Substitutions in a minibinder against a cyanobacterial GLE1-like protein

The surface covered by this binder is a set of strands and adjoining loops on the nuclear export factor GLE1-like protein from Cyanophyceae. It mixes exposed hydrophobic side chains with charged residues and accessible backbone. The binder, 77 residues long, lays two helices across it.

Target sequence: MFSLQSYLTLAKKSLLALGMSFLPLSSAWAHVTVHPKEAPAGSFAKLTFRVPHGCDGSPTVRLRVQIPEGFVSVKPMVHPLWKIETVKKPLETPYESHGKMITETVAEVIWSGGSLPDEFMDEFSIRAKLPDRPGEVIPIPVIQECEKGMHRWIQVAQPGEDPKSLPEPAPLLKLTGGDSGHGQGHGHGHGHGHGTR

Starting binder: EEPLTREQFRRSYDFAQRFALERNDADLVLMMMDAYRASRDAESLSFDELVEKYREAARKQGAPNAEEFLRRLEELR

Backbone model:
Amino acid sequence: MFSLQSYLTLAKKSLLALGMSFLPLSSAWAHVTVHPKEAPAGSFAKLTFRVPHGCDGSPTVRLRVQIPEGFVSVKPMVHPLWKIETVKKPLETPYESHGKMITETVAEVIWSGGSLPDEFMDEFSIRAKLPDRPGEVIPIPVIQECEKGMHRWIQVAQPGEDPKSLPEPAPLLKLTGGDSGHGQGHGHGHGHGHGTR
Amino acid sequence: EEPLTREQFRRSYDFAQRFALERNDADLVLMMMDAYRASRDAESLSFDELVEKYREAARKQGAPNAEEFLRRLEELR
């Protein structure tokens, strides 16, 4: 269940929080997460970031998603009442798409100008072509800004550390497709991934 | 003096992201995001000016690994 390092981390935070709270919580229900948790390497996917809470009761007013290296063709989904901005960086290797030379890729997607009350949850989505690196687990850093306070969902487990013990873990996406031999099922060889969009 | 190349922009961003994540340094993540946006919005920047954008962001964020990051960033000059 817990690793030794995860247990020590939880214990330390509990001791520091004496008199304030019941526990420095590792509850996944409070975390910003990405869905699906797994998707086929090299495929197009819709990635949905779920925001279940604000910041200690304060409403969420900005969400900044850092796009990892290797994601391309990134397109944010519209979100009524939210302004959407992208920040771009140059590509290492420009490529042609639909008759255009693509020389940049999205490095960050920013939703702002809205207000998500703490008692409600919401979802923020992008479409992207995923890196062709099967087997990798990719952290997708998210900065959640509230009217008061913020959460920086950027932590990544060190070797031997229990990821479930991290107080502010980055959303994780696992790239599948390492089982090419199982892709020859009777239908169309869909055994590579778990079939999410 | 010389404007940053496309390659220098890409390499500085990618380096900053990996450096921050390897150290779980959330303040450095914010620092790199702000510095990169400010650099992308500029008409023209030299490498020295890029370093100053990162240094300004570091003062605002108080990132614990900022000094080491800035030293390592110079290696991409």

Binder helix 1 runs past target Lys89, Pro90 and Glu69, while helix 2 crosses target Ile154, Ile143, Arg64 and Val87. All structures and outcomes here are computed, and none is confirmed by experiment. Each mutant is built on and compared with the template, meaning the best design so far.

The first mutant combines F9Y and R10L. Binder Phe9 rests on target Pro90, and binder Arg10 lies along target Pro90, Leu91 and Glu92. Predicted binding goes down, and no reliable pose emerges. The added hydroxyl or the loss of a long, charged side chain may suit this loop poorly, but the effects cannot be separated.

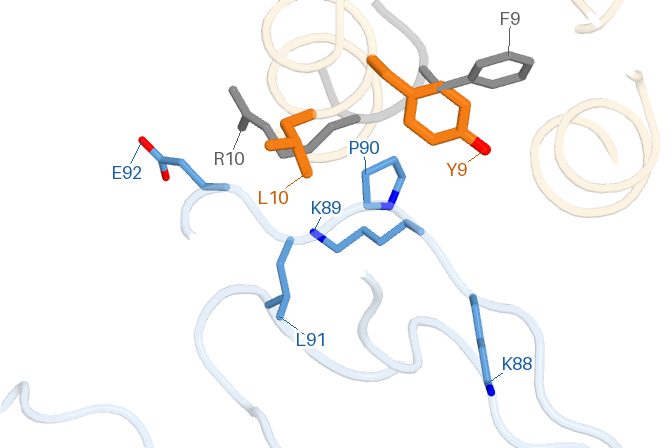
F9Y and R10L beside target Pro90, Leu91 and Glu92, with old side chains in gray, new ones in orange and target residues in blue. Only one of the repeated predictions is pictured each time, with dashes for its possible hydrogen bonds; the description keeps to bonds found in a majority of the models.

R6E and R18Y replace binder Arg6, which touches target Pro90 and hydrogen-bonds to the Leu91 backbone, and binder Arg18, which pairs with target Glu69. The computed call is binding much weakened relative to the template. The mutant's placement is uncertain, but glutamate cannot donate arginine's hydrogen bond, which may contribute.

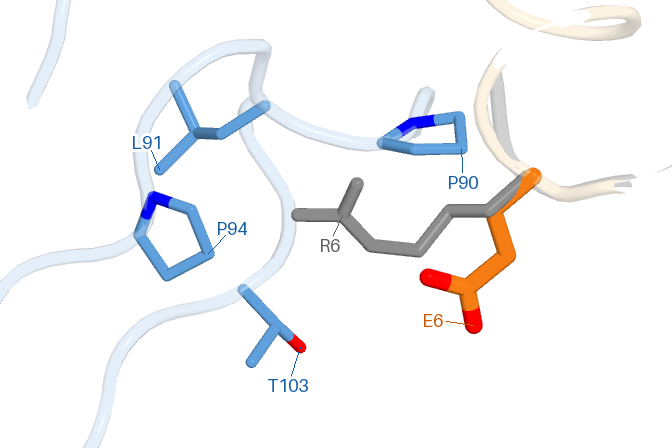
R6E laid onto the template's pose, near target Pro90, Leu91 and Thr103.

R6F changes the same loop contact, alongside Y36Q. Binder Tyr36 lies against target Val87, Lys88 and Lys89 and hydrogen-bonds to the Lys88 backbone. The short version is likely worse binding. No dependable contacts are available, though phenylalanine's lack of a donor and glutamine's smaller packing surface are both plausible costs.

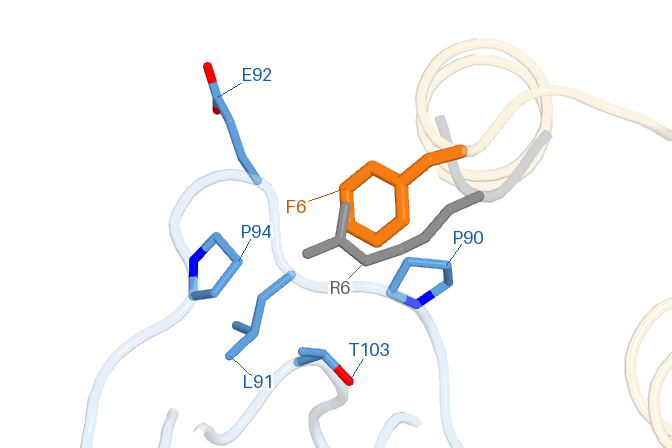
R6F beside target Pro90, Leu91 and Pro94.

D14L and A26L introduce leucines. Binder Asp14 forms a salt bridge with target Lys89 while sitting close to the like-charged Glu69, and binder Ala26 nestles against target Arg152 and Ile154. Once both are made, the predicted interaction is severely undermined. The pose is unresolved; losing the salt bridge or crowding the alanine's site could be responsible.

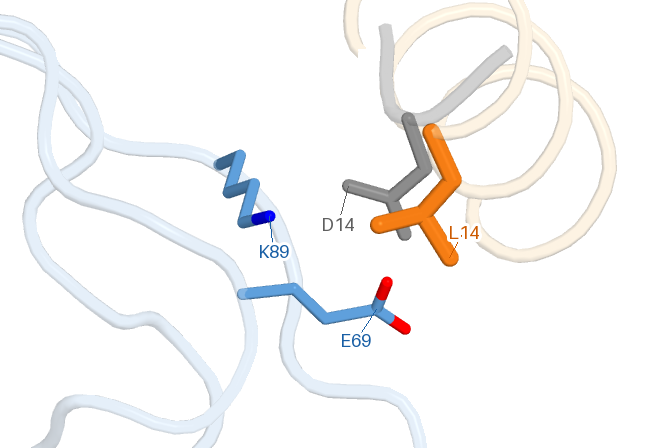
D14L overlaid on the template's pose, with target Glu69 and Lys89.

M33R and Y36E put charges in helix 2. Binder Met33 contacts target Arg64, Gln66 and Ile143, and binder Tyr36 covers the target strand around Lys88. Predicted binding drops sharply, leaving no trustworthy arrangement. Both substitutions place a charge where a neutral side chain packed, so either could be costly.

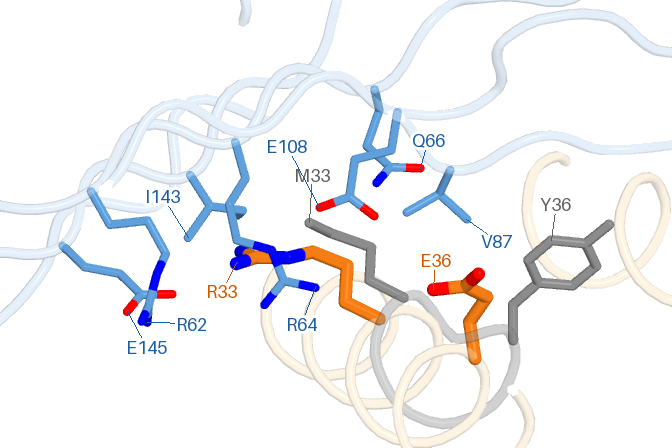
M33R and Y36E on the template's pose, among target Arg64, Gln66, Val87 and Ile143.

R6L and D27W alter binder Arg6, at the target's Pro90 loop, and binder Asp27, the salt-bridge partner of target Arg152. The prediction is for far weaker binding than the template's. Without a settled pose the cause is open, but each substitution trades a polar interaction for hydrophobic surface.

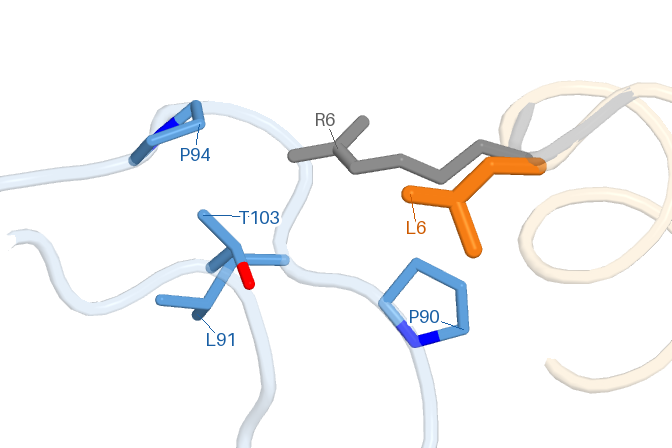
R6L superimposed on the template's pose, near target Pro90, Leu91 and Thr103.

N24F and V29F add aromatic rings. Binder Asn24, in the loop between the helices, touches target Gln155 and hydrogen-bonds to the Val156 backbone, while binder Val29 meets target Ile154. In short, binding is likely much worse. The binder cannot be placed with confidence, perhaps because the rings are too large or the asparagine's bond is lost.

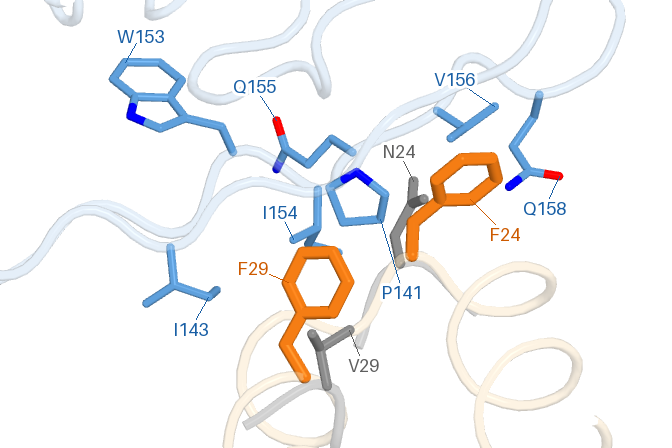
N24F and V29F laid onto the template's pose, by target Ile154, Gln155 and Val156.

N24R alone changes the binder's contact with target Gln155 and Val156. Once it is made, the modelled interaction is greatly undermined, with no clear pose. This isolates position 24 and suggests that a short amide fits against the target backbone in a way that larger side chains, even polar ones, do not.

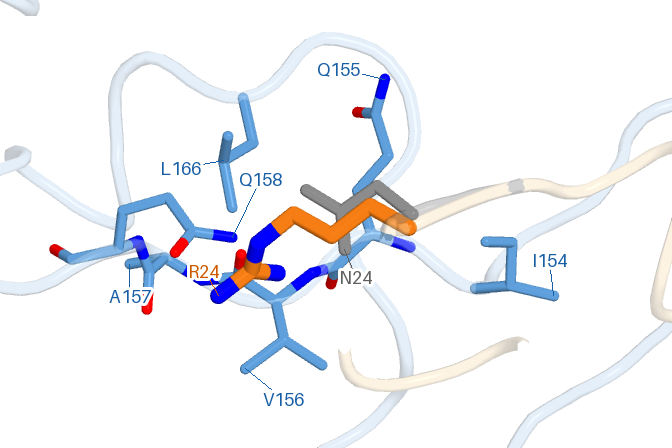
N24R on the template's pose, near target Gln155, Val156 and Gln158.

M33R now appears by itself, replacing the methionine that lies on target Arg64, Gln66 and Ile143. Predicted binding falls steeply. No convincing pose results, but a bulky cation is probably unwelcome between the target's arginine and isoleucine. This substitution could account for the earlier loss with Y36E, whose own effect remains unknown.

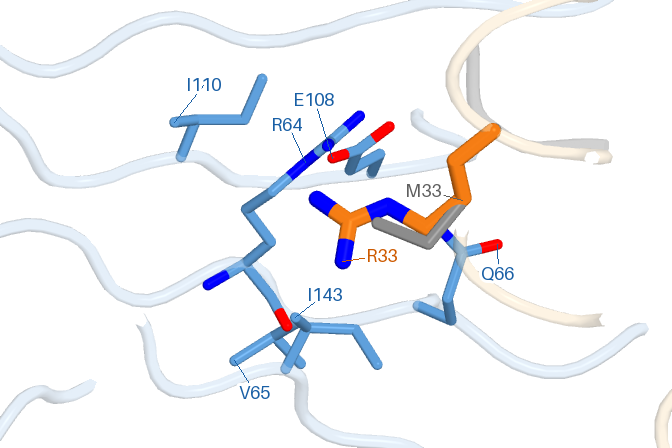
M33R overlaid on the template's pose, among target Arg64, Gln66 and Ile143.

D14P and R40L replace binder Asp14, paired with target Lys89, and binder Arg40, which bonds to the target's Lys88 backbone and pairs with its Glu104. The computed call is greatly weakened binding, and the contacts are indeterminate. Like leucine before it, proline removes the Asp14 salt bridge, and it may also distort helix 1. The share due to R40L is unknown.

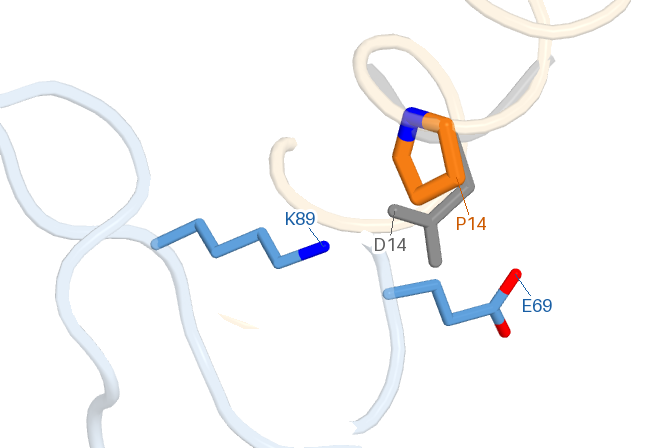
D14P laid onto the template's pose, beside target Glu69 and Lys89.

M33F puts a ring in place of the binder methionine against target Arg64, Gln66 and Ile143. The short version is likely worse binding, though the loss is smaller than with arginine. The pose is again uncertain. Hydrophobicity alone seems insufficient, and the site may need methionine's slim, flexible shape.

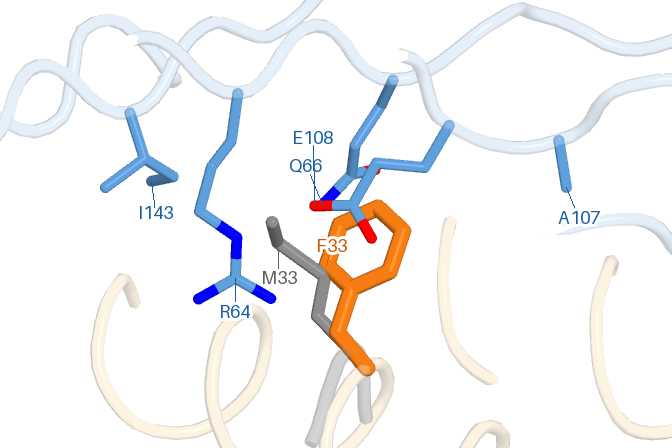
M33F among target Arg64, Gln66 and Ile143.

R6M and R40T replace the binder arginines that reach the target backbone at Leu91 and Lys88, respectively. With both made, the predicted interaction is heavily undermined and no firm pose remains. Every mutant lacking Arg6 has lost ground, which points to its hydrogen bonding, although none changes that residue alone.

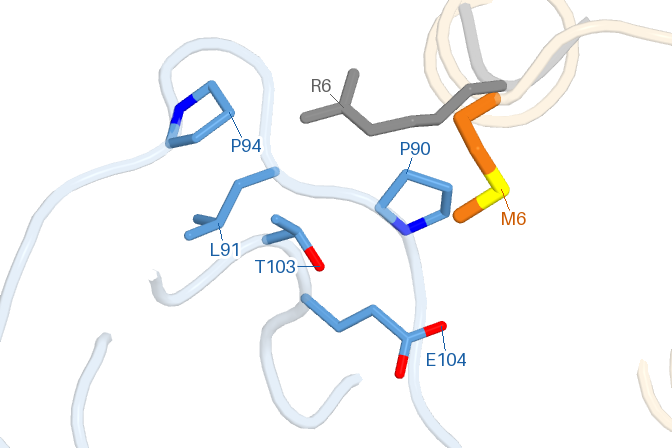
R6M on the template's pose, near target Pro90, Leu91 and Thr103.

L4M accompanies R37K. Binder Leu4 has no consistent target contact, while binder Arg37 pairs with target Glu85, rests on Val87 and Ile110, and sits near the positive Arg64. Predicted binding goes up, and this mutant becomes the template. Binder Lys37 keeps the salt bridge and packing without the close approach to target Arg64, and binder Gln17 now touches and hydrogen-bonds to target Gln66. Reduced repulsion is a reasonable explanation, since binder Met4 makes no lasting contact, but the pair is not separated.

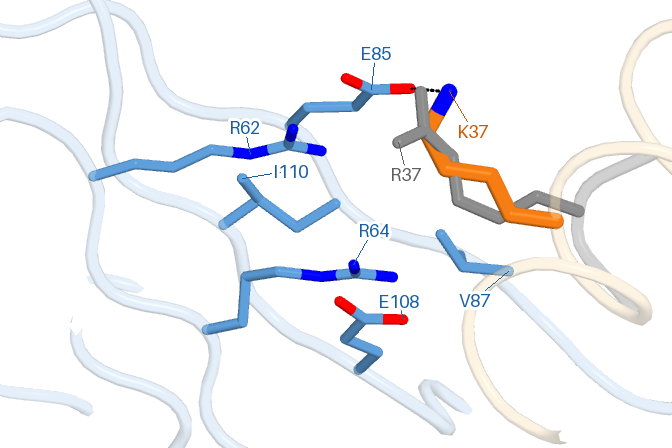
R37K with target Arg64, Glu85, Val87 and Ile110.

R10V and Y13E change helix 1. Binder Arg10 touches target Pro90 and Glu92, and binder Tyr13 lies on target Lys89 and Ala107, bonding to the latter's backbone. Binding is called far weaker than the template's in the prediction, which yields no reliable pose. The shorter replacements probably cannot reproduce that reach and packing.

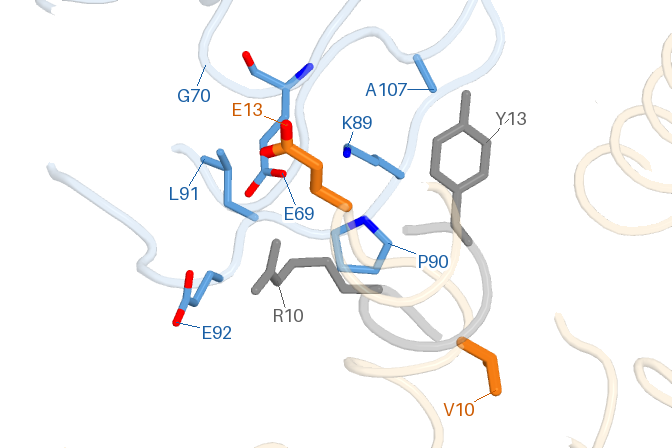
R10V and Y13E overlaid on the template's pose, by target Lys89, Pro90, Glu92 and Ala107.

E2P comes with R40S. Binder Glu2 has no regular partner on the target, whereas binder Arg40 engages the target's Lys88 backbone and Glu104. In short, better binding is expected, and both substitutions carry forward. Binder Pro2 also lacks a partner, and Ser40 only grazes target Thr86 and Val87. Elsewhere, binder Gln17 gains a hydrogen bond to the target's Ile67 backbone, and the binder's Met33 backbone gains one to target Arg64. A smaller residue at 40 may let the helices settle differently, though the proline could contribute. Arg40 is evidently dispensable here, which shifts suspicion for the earlier losses toward D14P and R6M.

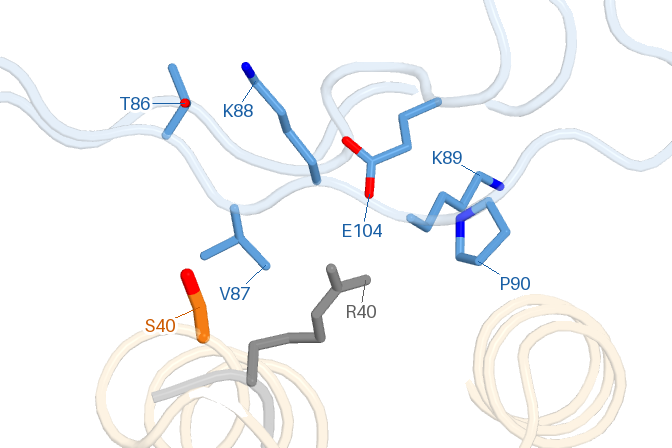
R40S near target Thr86, Val87, Lys88 and Glu104.

Q17K and D27E change binder Gln17, bonded to target Gln66 and Ile67, and binder Asp27, paired with target Arg152. Once they are made, the modelled interaction is undermined, so the template stands. Binder Lys17 keeps the packing and backbone bond but loses the hydrogen bond to target Gln66, and binder Glu27 holds no stable contact. The bond from binder Tyr13 to target Ala107 and the bridge from binder Arg18 to target Glu69 also disappear. Both sites may depend on exact geometry, since even a conserved charge fails to keep the bridge to target Arg152.

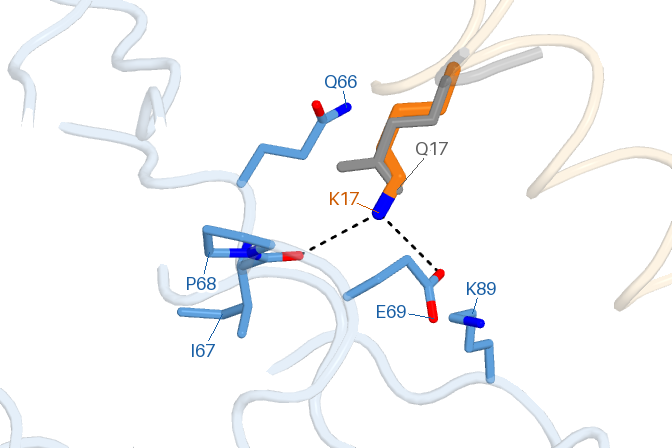
Q17K beside target Gln66, Ile67 and Glu69.

R18K shortens the binder side chain that forms a salt bridge with target Glu69. Predicted binding rises, and the substitution is kept. Binder Lys18 makes no persistent target contact, so the contacts do not explain the gain, although they suggest that this bridge is unnecessary.

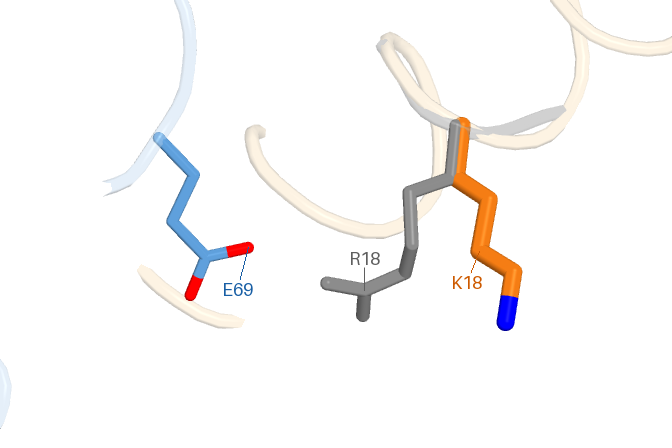
R18K with target Glu69.

The best design overall carries E2P, L4M, R18K, R37K and R40S. It has a confidently modelled interface and is predicted to bind far better than the starting binder.

Final binder: EPPMTREQFRRSYDFAQKFALERNDADLVLMMMDAYKASSDAESLSFDELVEKYREAARKQGAPNAEEFLRRLEELR

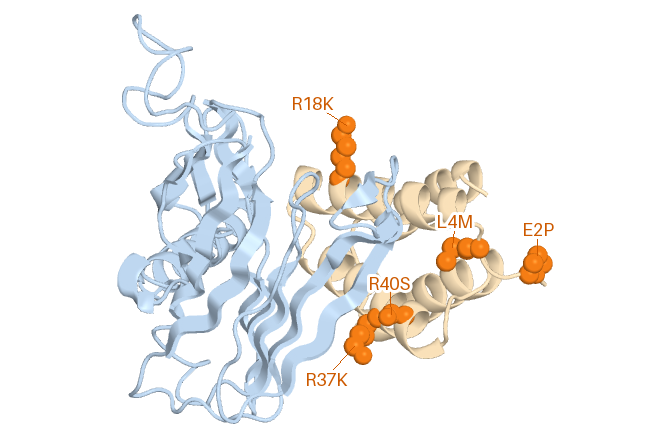
The whole final complex, with the target pale blue, the binder pale orange and the side chains that differ from the start as orange spheres.

The predictions favor a binder whose side chains reach the target's exposed backbone and fit closely over its hydrophobic residues. The clearest evidence, from single substitutions, supports a compact amide at binder position 24 against target Val156 and a flexible, uncharged methionine at 33 against target Ile143. Paired substitutions suggest keeping binder Arg6, Phe9 and Arg10 around target Pro90, binder Tyr13 at target Ala107, and binder Gln17 at target Gln66. They also support aspartates at binder positions 14 and 27, facing target Lys89 and Arg152, and small hydrophobic residues at 26 and 29, over target Ile154. Binder Asp34 pairs with target Arg64 but is untested.

The predictions also favor lysine over arginine at binder position 18 and, less certainly, lysine at 37 and serine at 40. They argue against added bulk around target Ile154, a positive charge close to target Arg64, and hydrophobic replacements for the binder's Arg6 and interface aspartates.